The target is an ATP-dependent zinc protease from Pseudomonadota, possibly just one domain of it, and the binder is a nanobody of 122 residues.

Target sequence: MQDLPILGWCEWLALPDLGLARIEAKIDTGARSSCLHAEWWQVFQRDDTDWVRFALRTEHAQLHEAEAQIIDRRAVRDSGGHVTDRLFFHTRVQIGTDAITIEVNLANRQNLRYPMLLGRTALAGRYRVDAQQRYLLSSGQPDVVACHPFDR

Starting nanobody: QVQLQESGGGLVQPGGSLRLSCSASGSVSSIKGMGWYRQALGKQRELVANIGRTGPGFYIDSVKGRFTISRDNAKNMVYLQMNSLKPEDTAVYFCNAFGPFTSRPLGGYDYWGQGTQVTVSS

Backbone model:
């Protein structure tokens, strides 16, 4: 049995298909699905398939626009019990020296501390989580430490 | 600066199996993940499966349970075992490797092989 890599309860990720080199994600074992907070999104057609264009807030308060092909539309129950219909797509994720592909949905979750949640469908069979540590796997990718969110 | 060479494609009957292999050379220490995409005639290239340095791999729904991706990091190889092949699996299969991604547009992060044809005759 191979030992699984260990994540802290939050990590820095890259989302290369979305052109985003850094995004902070909470590692959320209480959530089934991974989720990106988007400020807005618009569905459009490309080559007879459904696509979504959306905006993510970066760590420097800039909006970053990206696109993805919609692979599914499903109802998702949030932690407050509210059910909303969500757009799902696949995207590659890099964490330190590791890389995986996940299924992720979009939500508008204003006032959230973390712009992304990495849920159980991304973690199962791939990672263990250390509830005492932050940025464990991603610690080899330093950035502006003085501006780093802490215990919000 | 990463070169990828695929092998293992060919013609097979429905229900048959093929094993694709891809070797990486060059700046291989920078590779974060590897995988397989396919492009059928008249269609966009689509992800089939990919895998980081450790498993399990990610698979699109249409191939789950039939295809298995594996990686030998010491040999810089990735493999796609394709079982229970169907005519709709007919496509050119491309090996992909991707390396470090940065916020700057100057760095490449995807490398592609030349492709290998898989044909499943009905």
């Amino acid at each position: 049995m191979q030992d699984l890599p260990i994540l802290g309860w939050c990590e820095w990720l890259a989302l290369p298909d979305l052109g985003l080199a850094r995004i902070e994600a909470k590692i959320d074992t209480g959530a089934r699905s991974s989720c990106l907070h988007a400020e807005w999104w618009q569905v459009f057609q490309r080559d007879d398939t459904d696509w979504v264009r959306f905006a993510l807030r970066t760590e420097h308060a800039q909006l970053h626009e990206a696109e993805a092909q919609i692979i599914d539309r499903r109802a998702v129950r949030d932690s407050g019990g509210h059910v909303t219909d969500r757009l799902f797509f696949h995207t590659r994720v890099q964490i330190g020296t590791d890389a995986i592909t996940i299924e992720v949905n979009l939500a508008n979750r204003q006032n959230l501390r973390y712009p992304m949640l990495l849920g159980r469908t991304a973690l199962a069979g791939r990672y263990r989580v250390d509830a005492q540590q932050r940025y464990l796997l991603s610690s080899g990718q330093p950035d502006v430490v003085a501006c780093h969110p802490f215990d919000r | 600066q990463v070169q990828l060479q695929e092998s293992g494609g060919g013609l097979v009957q429905p229900g048959g199996s093929l094993r694709l292999s891809c070797s990486a050379s060059g700046s291989v220490s920078s590779i974060k993940g590897m995988g397989w995409y396919r492009q059928a005639l008249g269609k966009q290239r689509e992800l089939v499966a990919n895998i980081g340095r450790t498993g399990p791999g990610f698979y699109i729904d249409s191939v789950k349970g039939r295809f298995t991706i594996s990686r030998d990091n010491a040999k810089n190889m990735v493999y796609l075992q394709m079982n229970s092949l169907k005519p709709e699996d007919t496509a050119v299969y491309f090996c992909n490797a991707f390396g470090p991604f940065t916020s700057r547009p100057l760095g490449g992060y995807d490398y592609w092989g030349q492709g290998t044809q898989v044909t499943v005759s009905s």

The site covers the target's strands from H90 to E103, a patch from P16 to A21, and loops around R126 and D143. Numbering runs sequentially along each chain, without an antibody scheme, and every replacement is in the binder. All structures and binding effects here come from computation, not from measurement.

What happens to binding if we go with F58→L/Y109→D?

Result: Predicted binding gets much weaker. In the starting design, F58 in CDR2 rests on target H90, T101 and I102, and Y109 in CDR3 lies against target P16. The variant has no reliable pose. Losing two broad aromatic surfaces may be the cause, but we cannot divide the blame between them.

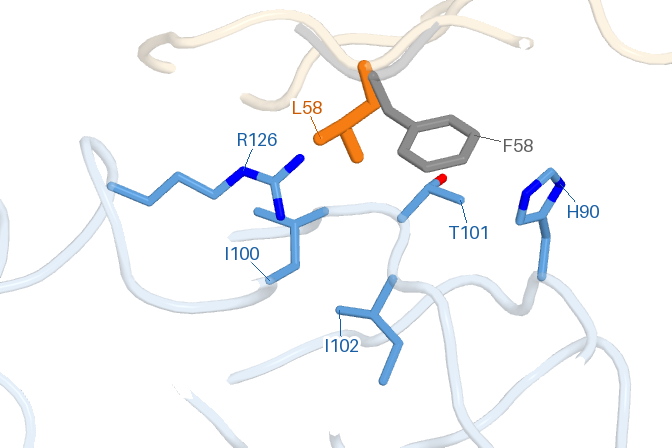
F58→L laid onto the earlier pose near target H90, T101 and I102, with the old side chain gray, the new one orange and target residues blue. Each close-up shows one of several predicted models, with close polar atoms joined by dashes; the description keeps to bonds found in a majority of the models.

Should we prioritize V28→T/F101→P when choosing binders to make?

Result: No, predicted binding falls sharply, and the model cannot place the variant with confidence. Binder V28 in CDR1 has no steady contact, whereas F101 in CDR3 covers target P16, G19, L20 and A21 and makes a backbone hydrogen bond to target Q94. F101→P is the likelier culprit, since proline removes the aromatic ring and constrains the backbone.

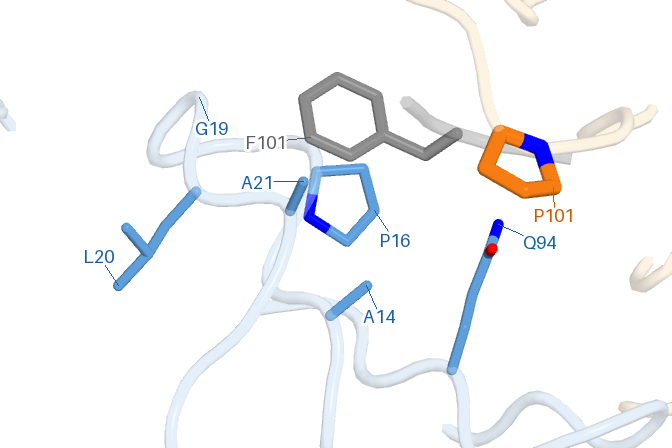
F101→P laid onto the earlier pose near target P16, L20, A21 and Q94.

How should we rate F101→G/Y109→F?

Result: Very harmful, by prediction, with no dependable pose. Binder Y109 loses only a hydroxyl and keeps the ring that meets target P16. Glycine at 101 leaves no side chain to cover the target's nonpolar patch, which is probably the greater loss.

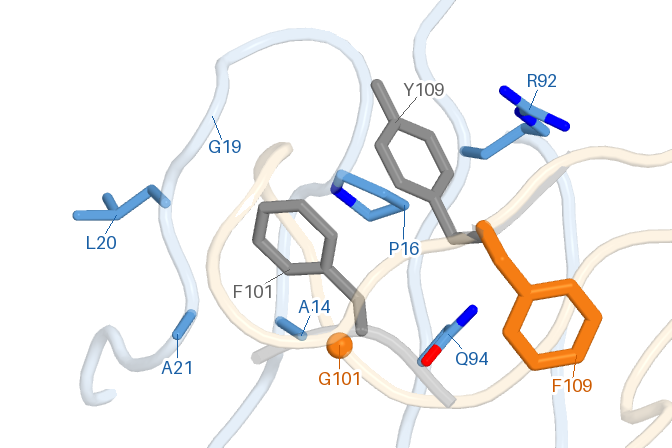
F101→G/Y109→F laid onto the earlier pose near target P16, L20, A21 and R92.

Does P56→K/F101→K/D110→N undermine what the best design so far does well?

Result: Yes, predicted binding drops steeply and the pose becomes uncertain. Binder P56 in CDR2 sits against target G125 and R126, and D110 in CDR3 forms a salt bridge with target R92. The replacements put a positive charge near an arginine, put another on a nonpolar patch, and neutralize the salt bridge. Any of these could hurt.

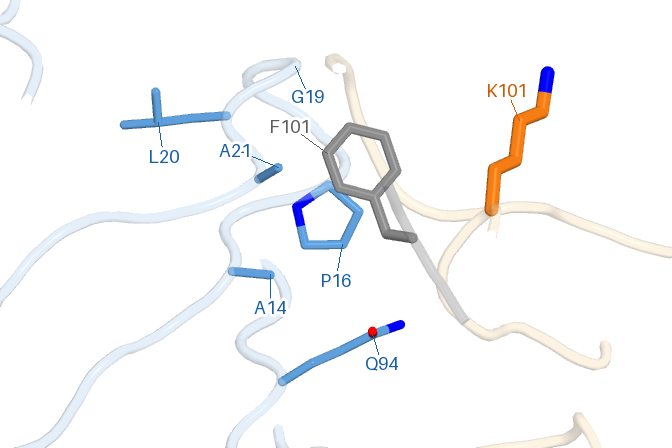
F101→K laid onto the earlier pose near target P16, G19, L20 and A21.

What happens to binding with F58→Y/F101→W?

Result: It is predicted to weaken greatly, again without a trustworthy pose. Both binder positions stay aromatic: 58 gains a hydroxyl near target H90 and T101, and 101 gains a larger ring system. Tryptophan may fit poorly against target P16 to A21, though this pair alone cannot show that.

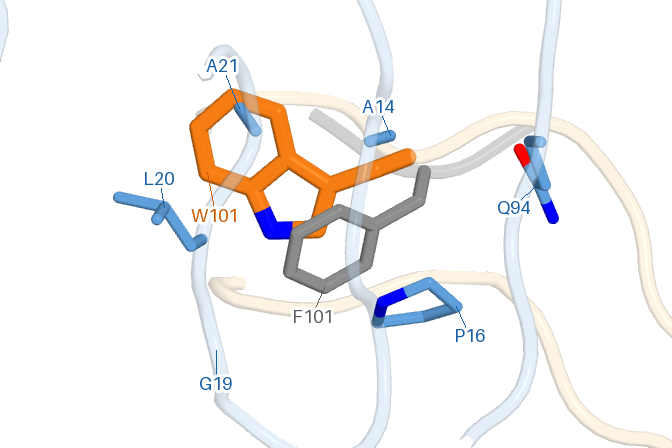
F101→W laid onto the earlier pose near target P16, G19, L20 and A21.

Does K32→W/G33→Y/G52→I deserve priority?

Result: No, expected binding falls a long way, and no clear pose emerges. Binder K32 in CDR1 touches target T97 and hydrogen-bonds to the backbone of target G96. Binder G33 has no steady contact, and G52 in CDR2 grazes target D98 and A99. Three bulky side chains plausibly crowd this close approach or distort the binder's loops.

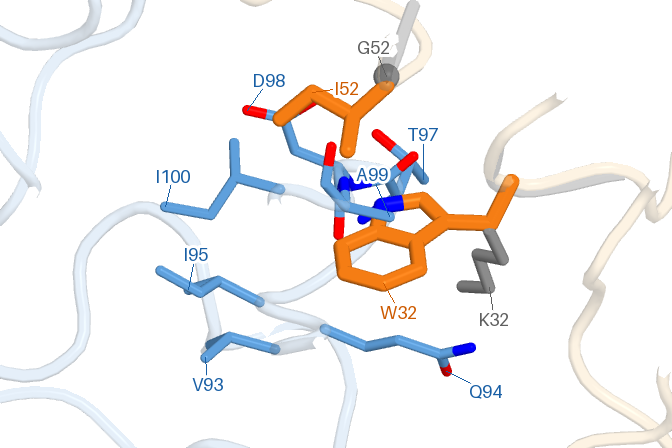
K32→W/G52→I laid onto the earlier pose near target Q94, T97, D98 and A99.

How does I51→L/G99→A rate?

Result: Harmful, most likely; predicted binding is plainly weaker and the pose is unresolved. Binder I51 in CDR2 only brushes target A99, while G99 in CDR3 makes a backbone hydrogen bond to target Q94. Even a methyl group might disturb that backbone geometry, although the leucine could also contribute.

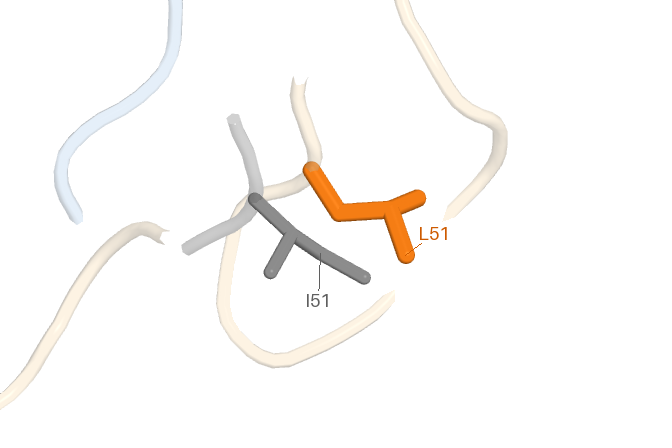
I51→L, with no target residue close enough to be drawn.

Does K32→R/R53→H undermine the best design so far, which is still the starting nanobody?

Result: No, it builds on it with a large predicted gain, and both replacements are carried forward. Binder R32 still lies against target T97 but lacks the lysine's hydrogen bond to target G96. In CDR2, R53 lightly touches target T97 and D98, and H53 brushes only D98. These contacts do not explain the gain.

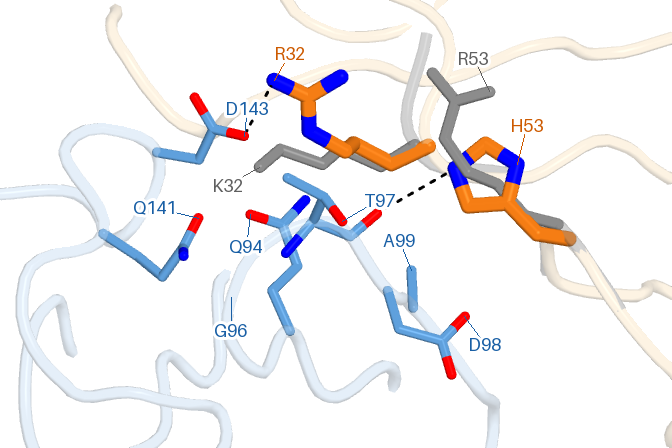
K32→R/R53→H near target G96, T97 and D98.

What happens if we now go with G55→S/F58→V?

Result: Predicted binding gets much weaker, and the variant finds no convincing pose. Binder G55 in CDR2 skims target G125 and R126, where serine may be cramped. Valine at 58 is probably too short to replace the ring against target H90 and T101.

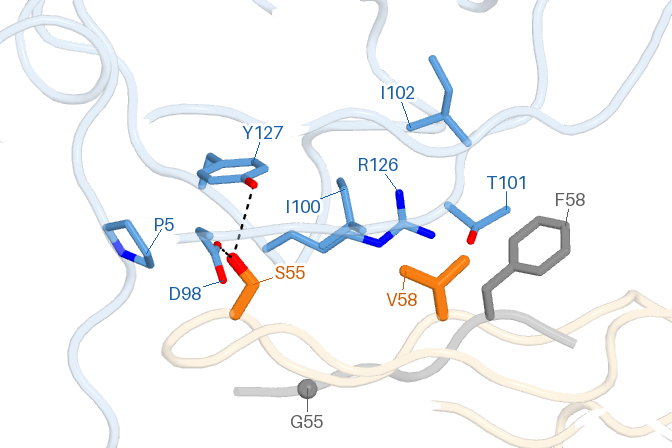
G55→S/F58→V near target T101, I102 and R126.

Should we prioritize F58→T/R104→N?

Result: No, predicted binding falls. Binder T58 keeps contact with target T101 and adds hydrogen bonds to its backbone and to target R126, and binder N50 now nestles against T101 too. Position 104 in CDR3 has no steady contact either way. What disappears is the ring on target H90, suggesting that extra hydrogen bonds do not make up for that packing.

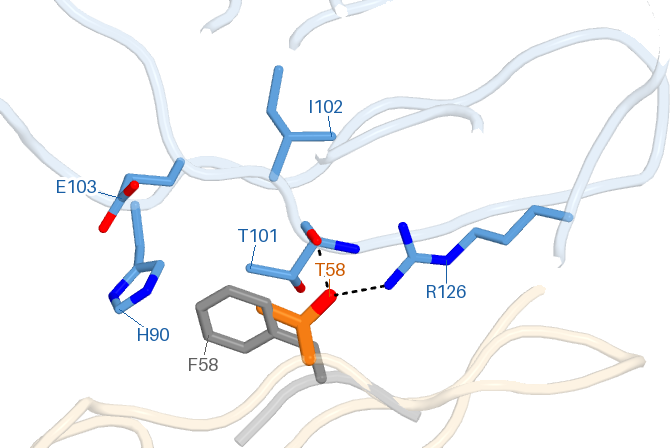
F58→T near target H90, T101 and R126.

What rating does G99→P/F101→S earn?

Result: Strongly harmful, in the prediction, and we get no reliable pose. Proline restricts the binder backbone that bonds to target Q94, while serine is small and polar where F101 covers target P16 to A21. Either change could unseat CDR3.

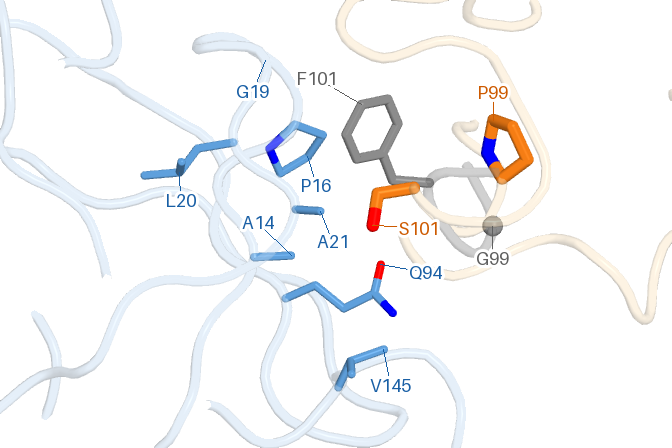
G99→P/F101→S near target P16, L20, A21 and Q94.

Does F98→W/R104→V undermine the best design so far?

Result: No, it keeps pace in predicted binding, and neither replacement is kept. In CDR3, W98 lies against target R92 and A99 just as F98 does, and binder position 104 still makes no lasting contact. There seems to be room for a larger ring, but no evident reward.

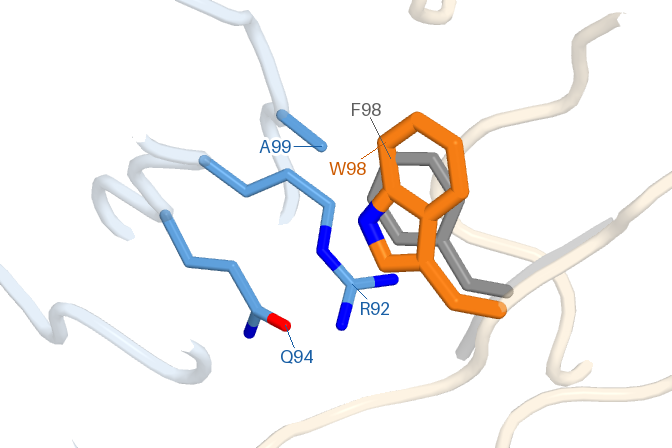
F98→W near target R92, Q94 and A99.

What happens to binding with F98→Q/P100→Q?

Result: It is predicted to improve, and both replacements are carried forward. Binder Q98 gives up target A99, stays against R92 and gains a hydrogen bond to Q94. Where binder P100 only grazes target Q94, Q100 reaches target D143 and hydrogen-bonds to it. Binder R32 also settles against target Q94. Flexible amides seem to suit these polar neighbours, though neither can take the credit alone.

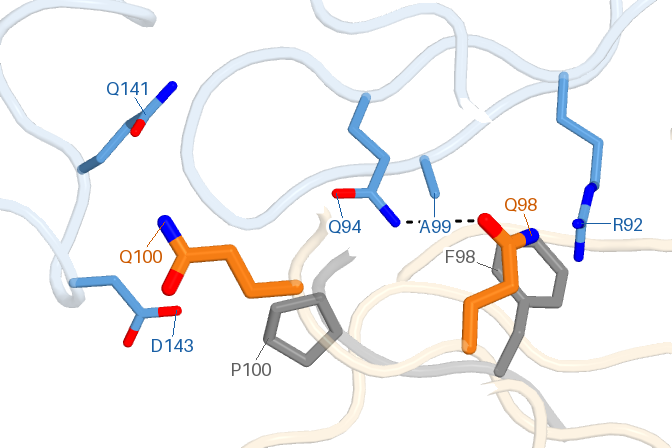
F98→Q/P100→Q near target R92, Q94 and D143.

Is Q100→H/L106→F worth prioritizing?

Result: No, predicted binding falls sharply. Binder H100 hydrogen-bonds to target D151 instead of D143. In CDR3, L106 lightly touches target G19 and A21, but F106 has no steady contact. Binder H53 gains packing on target D98, yet the changes along CDR3 apparently outweigh it.

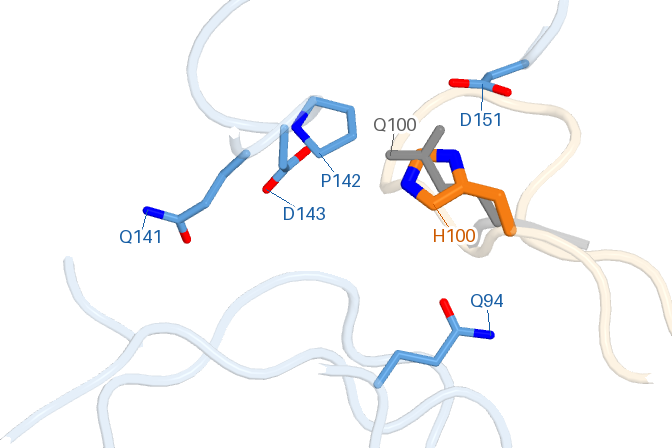
Q100→H near target Q94, D143 and D151.

How should we rate R32→K/H53→R/F58→Y?

Result: Beneficial, most likely; predicted binding rises and all three are kept. Binder K32 extends the arginine's contacts with target Q94 and T97 to D98 and A99, and regains the hydrogen bond to G96. Binder R53 loses the histidine's hydrogen bond to target T97 but lies along T97 and D98, keeping a backbone bond to D98. Binder Y58 preserves the packing on target H90 and T101 and adds a hydrogen bond to E103, while binder P56 loses its packing on target R126.

Two replacements here reverse an earlier predicted gain, so their value may depend on context. Tyrosine's showing also points toward F101→W as the trouble in the earlier pair.

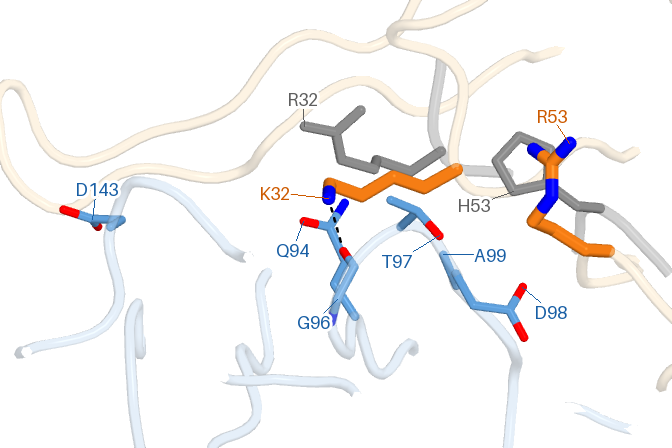
R32→K/H53→R near target Q94, G96, T97 and D98.

This last variant is the best overall. It differs from the start by F58→Y/F98→Q/P100→Q, has a confidently modelled interface, and is predicted to bind far better.

Final nanobody: QVQLQESGGGLVQPGGSLRLSCSASGSVSSIKGMGWYRQALGKQRELVANIGRTGPGYYIDSVKGRFTISRDNAKNMVYLQMNSLKPEDTAVYFCNAQGQFTSRPLGGYDYWGQGTQVTVSS

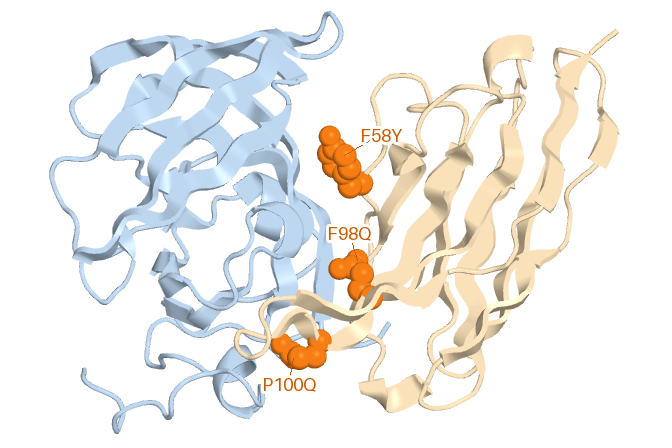
The whole final complex, with the target pale blue, the binder pale orange and side chains that differ from the start as orange spheres.

So what does this target want? The predictions favor phenylalanine at binder position 101, over target P16 to A21, and an aromatic ring at 58, over target H90 and T101, where tyrosine can also reach E103. They support keeping glycine at binder 52 and 99, whose backbones bond to the target's strands. The favored design also has long, basic side chains at 32 and 53 near target T97 and D98, N50 bonded to target T101, and D110 paired with target R92. Glutamines at binder 98 and 100 are favored as a pair, though their hydrogen bonds are not evident in the final model.

The predictions argue against replacing binder F101, shrinking position 58, or adding bulk at its close-fitting glycines. Since every variant combines replacements, these preferences for single positions remain inferences.